# An antibody Fv against a Helicobacter tetratricopeptide repeat protein

The starting design is an antibody Fv that sits over a loop and its flanking helices on a Helicobacter tetratricopeptide repeat protein. All structures and outcomes here are computed, not measured.

Target: MYGNGQGVKQDYQKAIEYYQKAASMGSAHAYYNLGAMYFNGEGVWKNLQRAEGYLKKACELGLKKACDTSRYF

Starting design: VH: EVQLVQSGAEVKKPGESLRISCKGSGYTFTSYHIEWVRQMPGKGLEWMGDINLFTGYTNYSPSFQGHVTISADKSISTAYLQWSSLKASDTAMYYCAREGDESPSGIAYWGQGTLVTVSS VL: DIVMTQTPLSLPVTPGEPASISCKSSQSLLDSEDGNNYLTWYLQKPGQSPQLLIYWASKRASGVPDRFSGSGSGTDFTLKISRVEAEDVGVYYCQNLRFKPLTFGQGTKLEIK

Numbering is sequential along each chain. HC and LC mark the antibody's heavy and light chains, and unmarked residues are the target's.

Both CDR3 loops gather around Trp45, in the target loop running from Gly41 to Asn47. HC CDR2 hydrogen-bonds to Phe39, Asn40 and Glu42, while HC CDR1 meets Lys46. On the other side, LC Asp31, LC Glu33 and LC Asp34 form salt bridges with Arg50.

## HC Pro104Asn, LC Asp31Glu and LC Leu97Phe

Together, these mutations in the binding region are predicted to strongly disfavor binding. HC Pro104 and LC Leu97 originally pack on Trp45, and LC Asp31 pairs with Arg50. The variant cannot be placed reliably, so its contacts offer no explanation. The starting design stays.

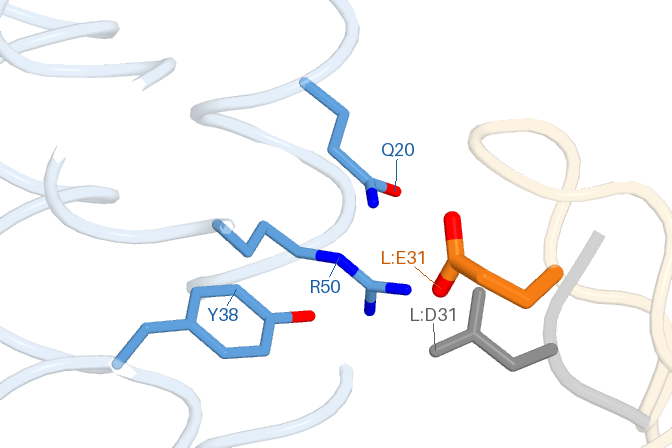
LC Asp31Glu near Tyr38 and Arg50, with the old side chain gray, the new one orange and target residues blue. Throughout, dashed lines are the polar contacts of just the one model drawn; a bond that most other predictions lack is treated as absent in the text.

## HC Ser105Pro, LC Glu33Phe and LC Phe99Trp

Following these mutations, the complex shows improved predicted binding. HC Pro105 packs on Trp45, which the serine only grazed. LC Phe33 still lies against Arg50 but gives up the salt bridge and a hydrogen bond to Tyr54. LC Trp99 keeps Gln13, Ile16 and Val44 while leaving Tyr12.

Elsewhere, HC Glu99 pairs with Lys46 and LC Gln27 bonds to Gln13. Added nonpolar packing may outweigh the lost polar contacts, though no mutation can be credited alone. All three carry forward in the best design so far.

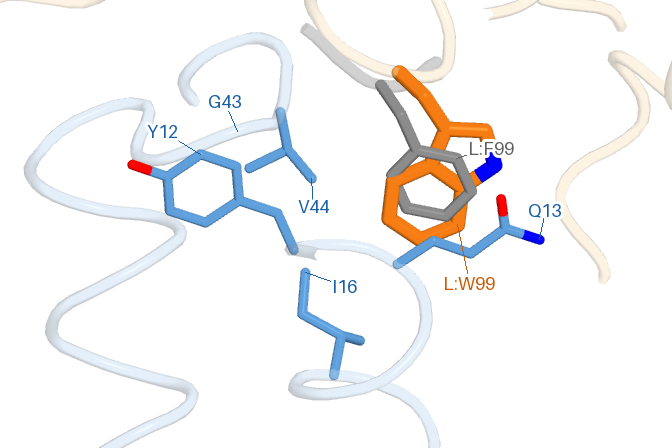
LC Phe99Trp beside Tyr12, Gln13, Ile16 and Val44.

## HC Ser31Ala, HC Pro105Ala and LC Leu97Ile

Judged against the best design so far, this combination confers diminished predicted binding and is dropped. HC Ala31 keeps the backbone hydrogen bond to Lys46, and LC Ile97 still packs on Trp45. HC Ala105 loses the proline's contact with Trp45. That is the likeliest cost, even though HC Pro104 now packs there.

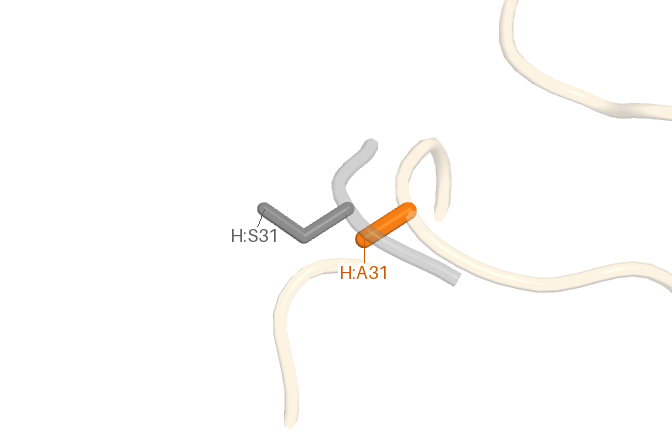
HC Ser31Ala, with no target residue close enough to draw.

## HC Phe54Trp and HC Tyr57Arg

The variant bearing this pair is predicted to engage the target far less tightly than the best design so far, and is set aside. HC Trp54 loses the phenylalanine's packing on Phe39. HC Arg57 forms a salt bridge with Glu42, replacing the tyrosine's hydrogen bond and its packing on Asn40 and Glu42. Neighboring bonds to Asn40 and Gly41 also go, suggesting that a charge pair cannot replace a close fit here.

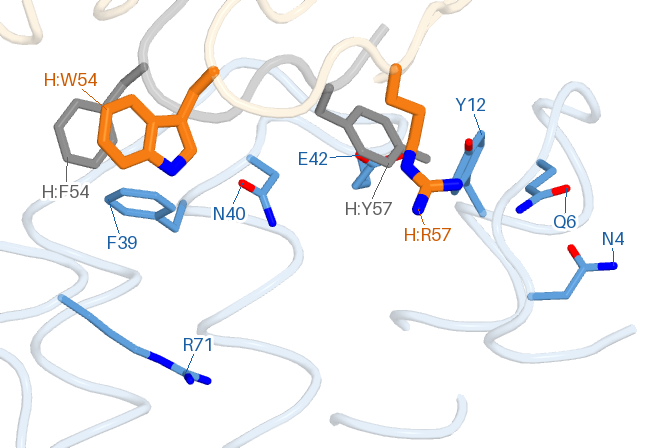
HC Tyr57Arg and HC Phe54Trp near Phe39, Asn40, Glu42 and Arg71.

## LC Asp31Trp and LC Phe33Gln

Introduce these mutations and the prediction is a steep decline in binding, so neither is kept. They remove an acid that pairs with Arg50 and a ring that packs on it. Losing both plausibly matters, but the new pose is too uncertain to tell.

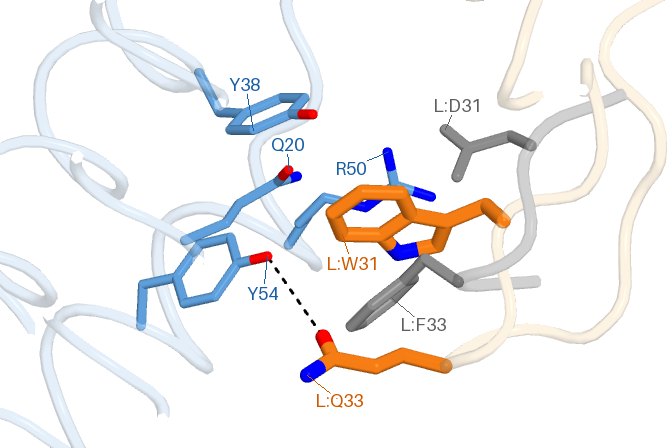
LC Asp31Trp and LC Phe33Gln near Tyr38, Arg50 and Tyr54.

## HC Thr55Leu and HC Pro105Phe

In the model, these interface mutations strongly disfavor binding and are discarded. Leucine lacks the hydroxyl with which HC Thr55, resting on Phe39, can bond to Asn40. Phenylalanine adds bulk where HC Pro105 meets Trp45. Either could be disruptive, but no dependable pose emerges.

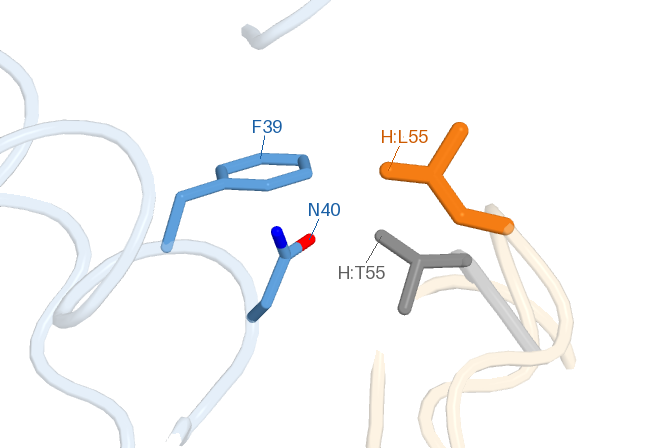
HC Thr55Leu beside Phe39 and Asn40.

## HC Tyr57Gly and HC Pro105Ser

After these mutations, the complex shows impaired predicted binding, and the best design so far stands. HC Gly57 has no side chain to meet Asn40 and Glu42, and HC Thr55 loses its hold on Phe39 and Asn40. HC Ser105 trades packing on Trp45 for a backbone hydrogen bond. Both rings seem useful, though their effects are not separated.

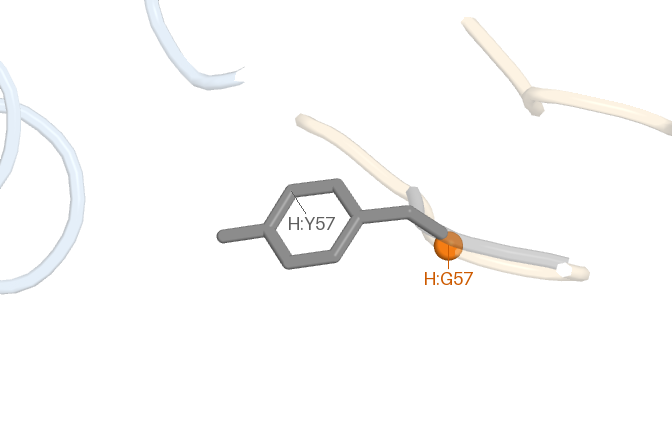
HC Tyr57Gly, with the old binder laid onto the new pose and no target residue close enough to draw.

## LC Gln27Leu and LC Asp31Glu

Compared with the best design so far, this pair lowers predicted binding and is not retained. LC Glu31 preserves the salt bridge to Arg50, whereas LC Leu27 cannot make the glutamine's hydrogen bond and only brushes Gln13. The lost bond is the more visible cause, although the longer acid may also fit less well.

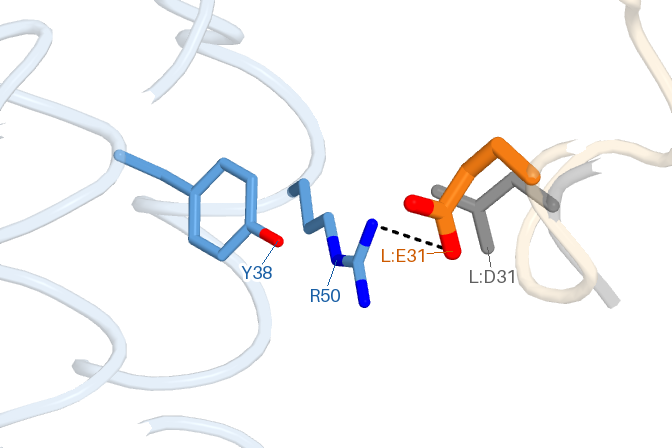
LC Asp31Glu beside Tyr38 and Arg50.

## HC Tyr32Asp, HC Ile107Met and LC Lys100Leu

This variant is expected to bind less tightly than the best design so far, which remains in place. HC position 32 hardly reaches Lys46 with either side chain, and HC Met107 gains packing on Trp45. LC Leu100 keeps the lysine's packing and backbone bond at Gly43 but loses its hydrogen bonds to the Gly41 and Val44 backbone. A nonpolar side chain cannot supply these, which may explain the decline.

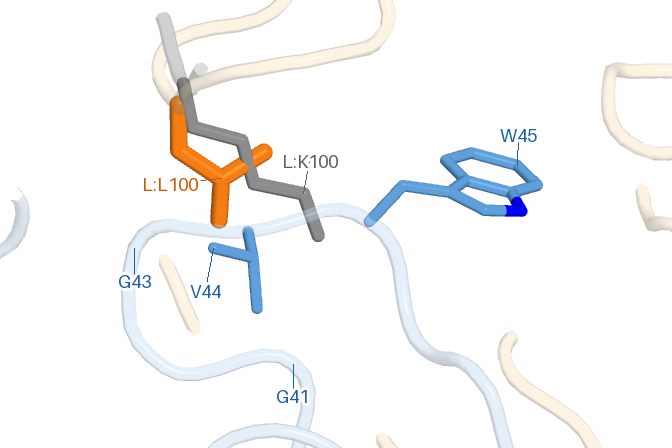
LC Lys100Leu against Gly41, Gly43, Val44 and Trp45.

## HC Asn52Asp

Make this single mutation and predicted binding falls sharply, so the asparagine stays. HC Asn52 hydrogen-bonds to the backbone of Phe39 and Asn40. Aspartate, similar in size but unable to donate a side-chain hydrogen bond, pairs with Lys46 instead, and HC Glu99 loses its own bridge to that lysine. The apparent result is lost backbone bonding in exchange for a merely relocated salt bridge.

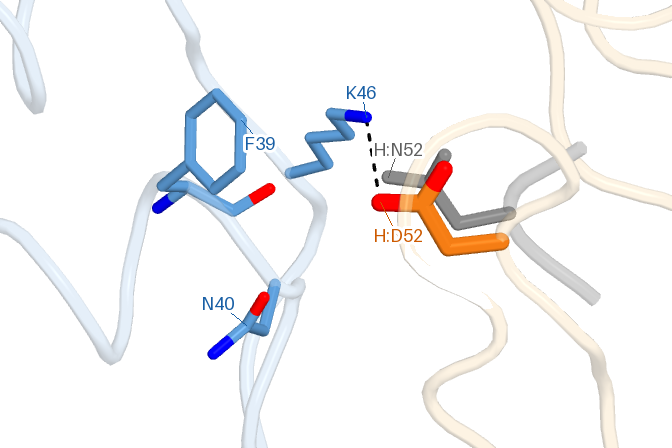
HC Asn52Asp near Phe39, Asn40 and Lys46.

## HC His33Phe and HC Thr55Ser

These mutations within the binding region are predicted to favor binding. HC Phe33 extends the histidine's packing on Lys46 to Asn40 and Gly41. HC Ser55 leaves Phe39 but keeps the hydrogen bond to Asn40, and HC Phe54 gains Arg71 and Tyr72. Some backbone hydrogen bonds are lost, so broader aromatic packing probably drives the gain. Both mutations join the best design so far.

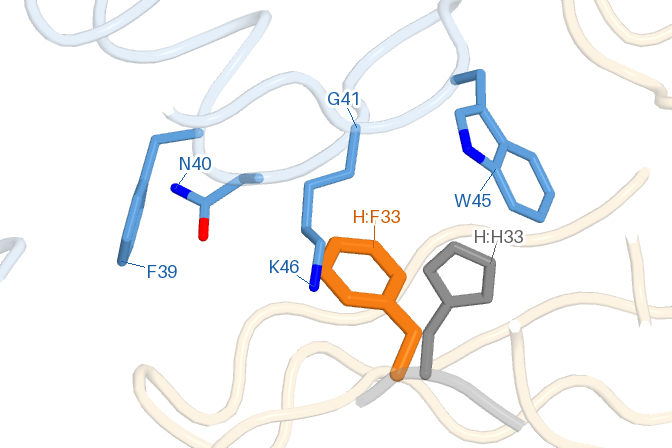
HC His33Phe near Asn40, Gly41, Trp45 and Lys46.

## HC Gly106Leu and LC Lys100Val

With this pair, the complex shows greatly impaired predicted binding, and neither is adopted. HC Leu106, like the glycine, scarcely meets Trp45. LC Val100 keeps Gly43 and Val44 but loses the lysine's packing and hydrogen bond at Gly41, which HC Phe33 also leaves. This echoes LC Lys100Leu, though the added bulk at HC position 106 may contribute.

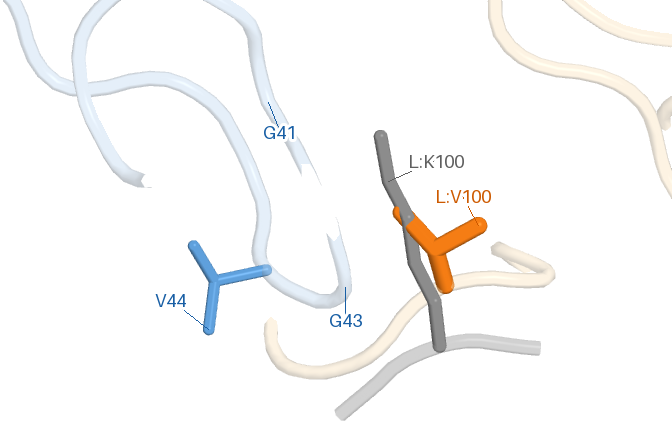
LC Lys100Val beside Gly41, Gly43 and Val44.

## LC Tyr38Asp

Against the best design so far, this mutation confers much weaker predicted binding and is rejected. The tyrosine packs on Trp45, while the aspartate forms a salt bridge with Arg50. The pose shifts, and HC Phe33 and HC Asn52 let go of Asn40. The ring probably helps seat the whole antibody in a way that another charge pair cannot.

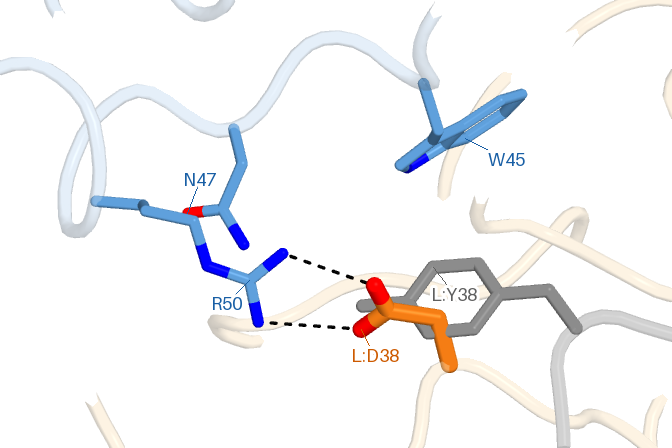
LC Tyr38Asp near Trp45, Asn47 and Arg50.

## HC Gly106Ala

The variant bearing this mutation is predicted to engage the target more tightly than the best design so far, and replaces it. The glycine only skims Trp45, and the alanine makes no steady target contact. Nearby, however, HC Ser103 bonds to Gln49, HC Pro105 gains a backbone bond to Trp45, and HC Glu35 packs on Trp45 as HC Glu99 withdraws.

Alanine may steady the CDR3 loop by restricting its backbone. The same gains appear in the variant with HC Leu106, so they alone do not explain the outcome.

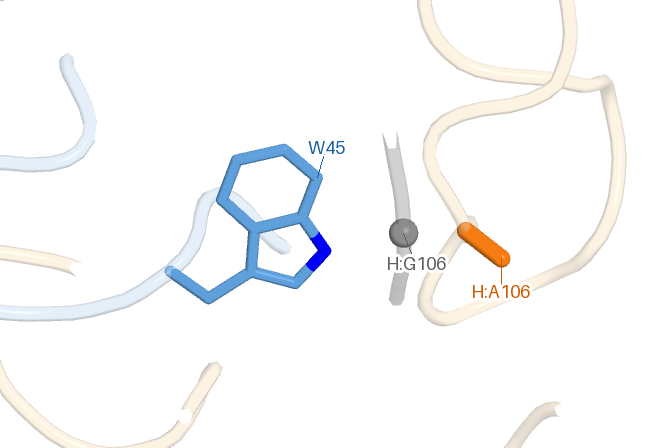
HC Gly106Ala near Trp45.

## HC Phe33Leu, HC Asn52Ser and HC Phe54Ile

Introduce these three and the model gives a large decline in binding, so none carries forward. HC Leu33 keeps Lys46 but loses Asn40 and Gly41. HC Ser52 no longer bonds to Phe39 or Asn40, and HC Ile54 gives up Arg71 and Tyr72, only grazing Phe39. The smaller side chains appear unable to span this surface.

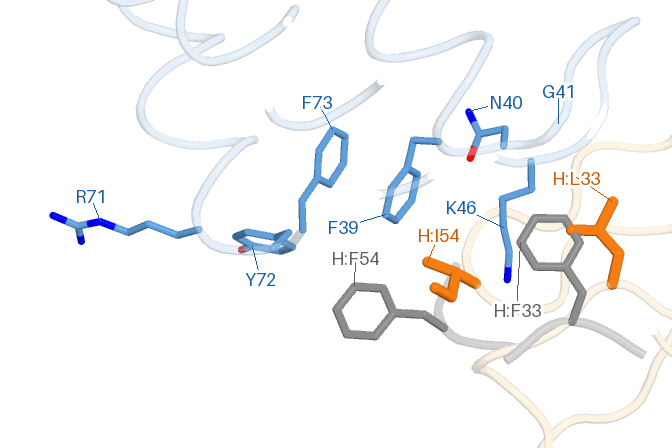
HC Phe33Leu and HC Phe54Ile near Phe39, Asn40, Lys46, Arg71 and Tyr72.

## The final design and what the target wants

The best design overall carries HC His33Phe, HC Thr55Ser, HC Ser105Pro, HC Gly106Ala, LC Glu33Phe and LC Phe99Trp. Its predicted binding is far better than that of the starting design, and its interface is modelled with confidence.

Final design: VH: EVQLVQSGAEVKKPGESLRISCKGSGYTFTSYFIEWVRQMPGKGLEWMGDINLFSGYTNYSPSFQGHVTISADKSISTAYLQWSSLKASDTAMYYCAREGDESPPAIAYWGQGTLVTVSS VL: DIVMTQTPLSLPVTPGEPASISCKSSQSLLDSFDGNNYLTWYLQKPGQSPQLLIYWASKRASGVPDRFSGSGSGTDFTLKISRVEAEDVGVYYCQNLRWKPLTFGQGTKLEIK

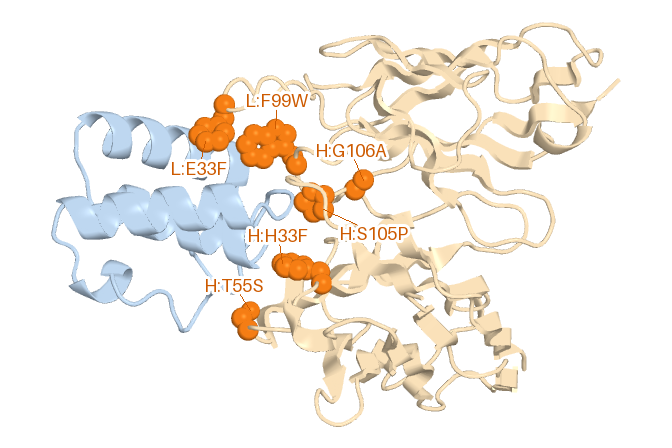
The final complex, with the target pale blue, the binder pale orange and side chains that differ from the start as orange spheres.

The predictions favor nonpolar packing around Trp45, from HC Pro105, HC Ile107, LC Tyr38, LC Leu97 and LC Leu102, with a small alanine at HC position 106. They favor rings on the surrounding surface: HC Phe33 over Asn40, Gly41 and Lys46, HC Phe54 against Phe39, Arg71 and Tyr72, HC Tyr57 on Glu42, and LC Trp99 on Ile16 and Val44.

Exposed backbone at Phe39 and Gly41 suits hydrogen-bond donors such as HC Asn52 and LC Lys100. Asn40 suits a small hydroxyl at HC position 55, and Gln13 pairs with LC Gln27. HC Glu35 and HC Glu99 balance Lys46, while Arg50 takes LC Asp31 with LC Phe33 alongside.

The predictions argue against making those donors nonpolar, shrinking the rings, or trading a fitted side chain for a charge. Every variant that introduces a salt bridge directly, at HC position 52, HC position 57 or LC position 38, is predicted to bind far less well.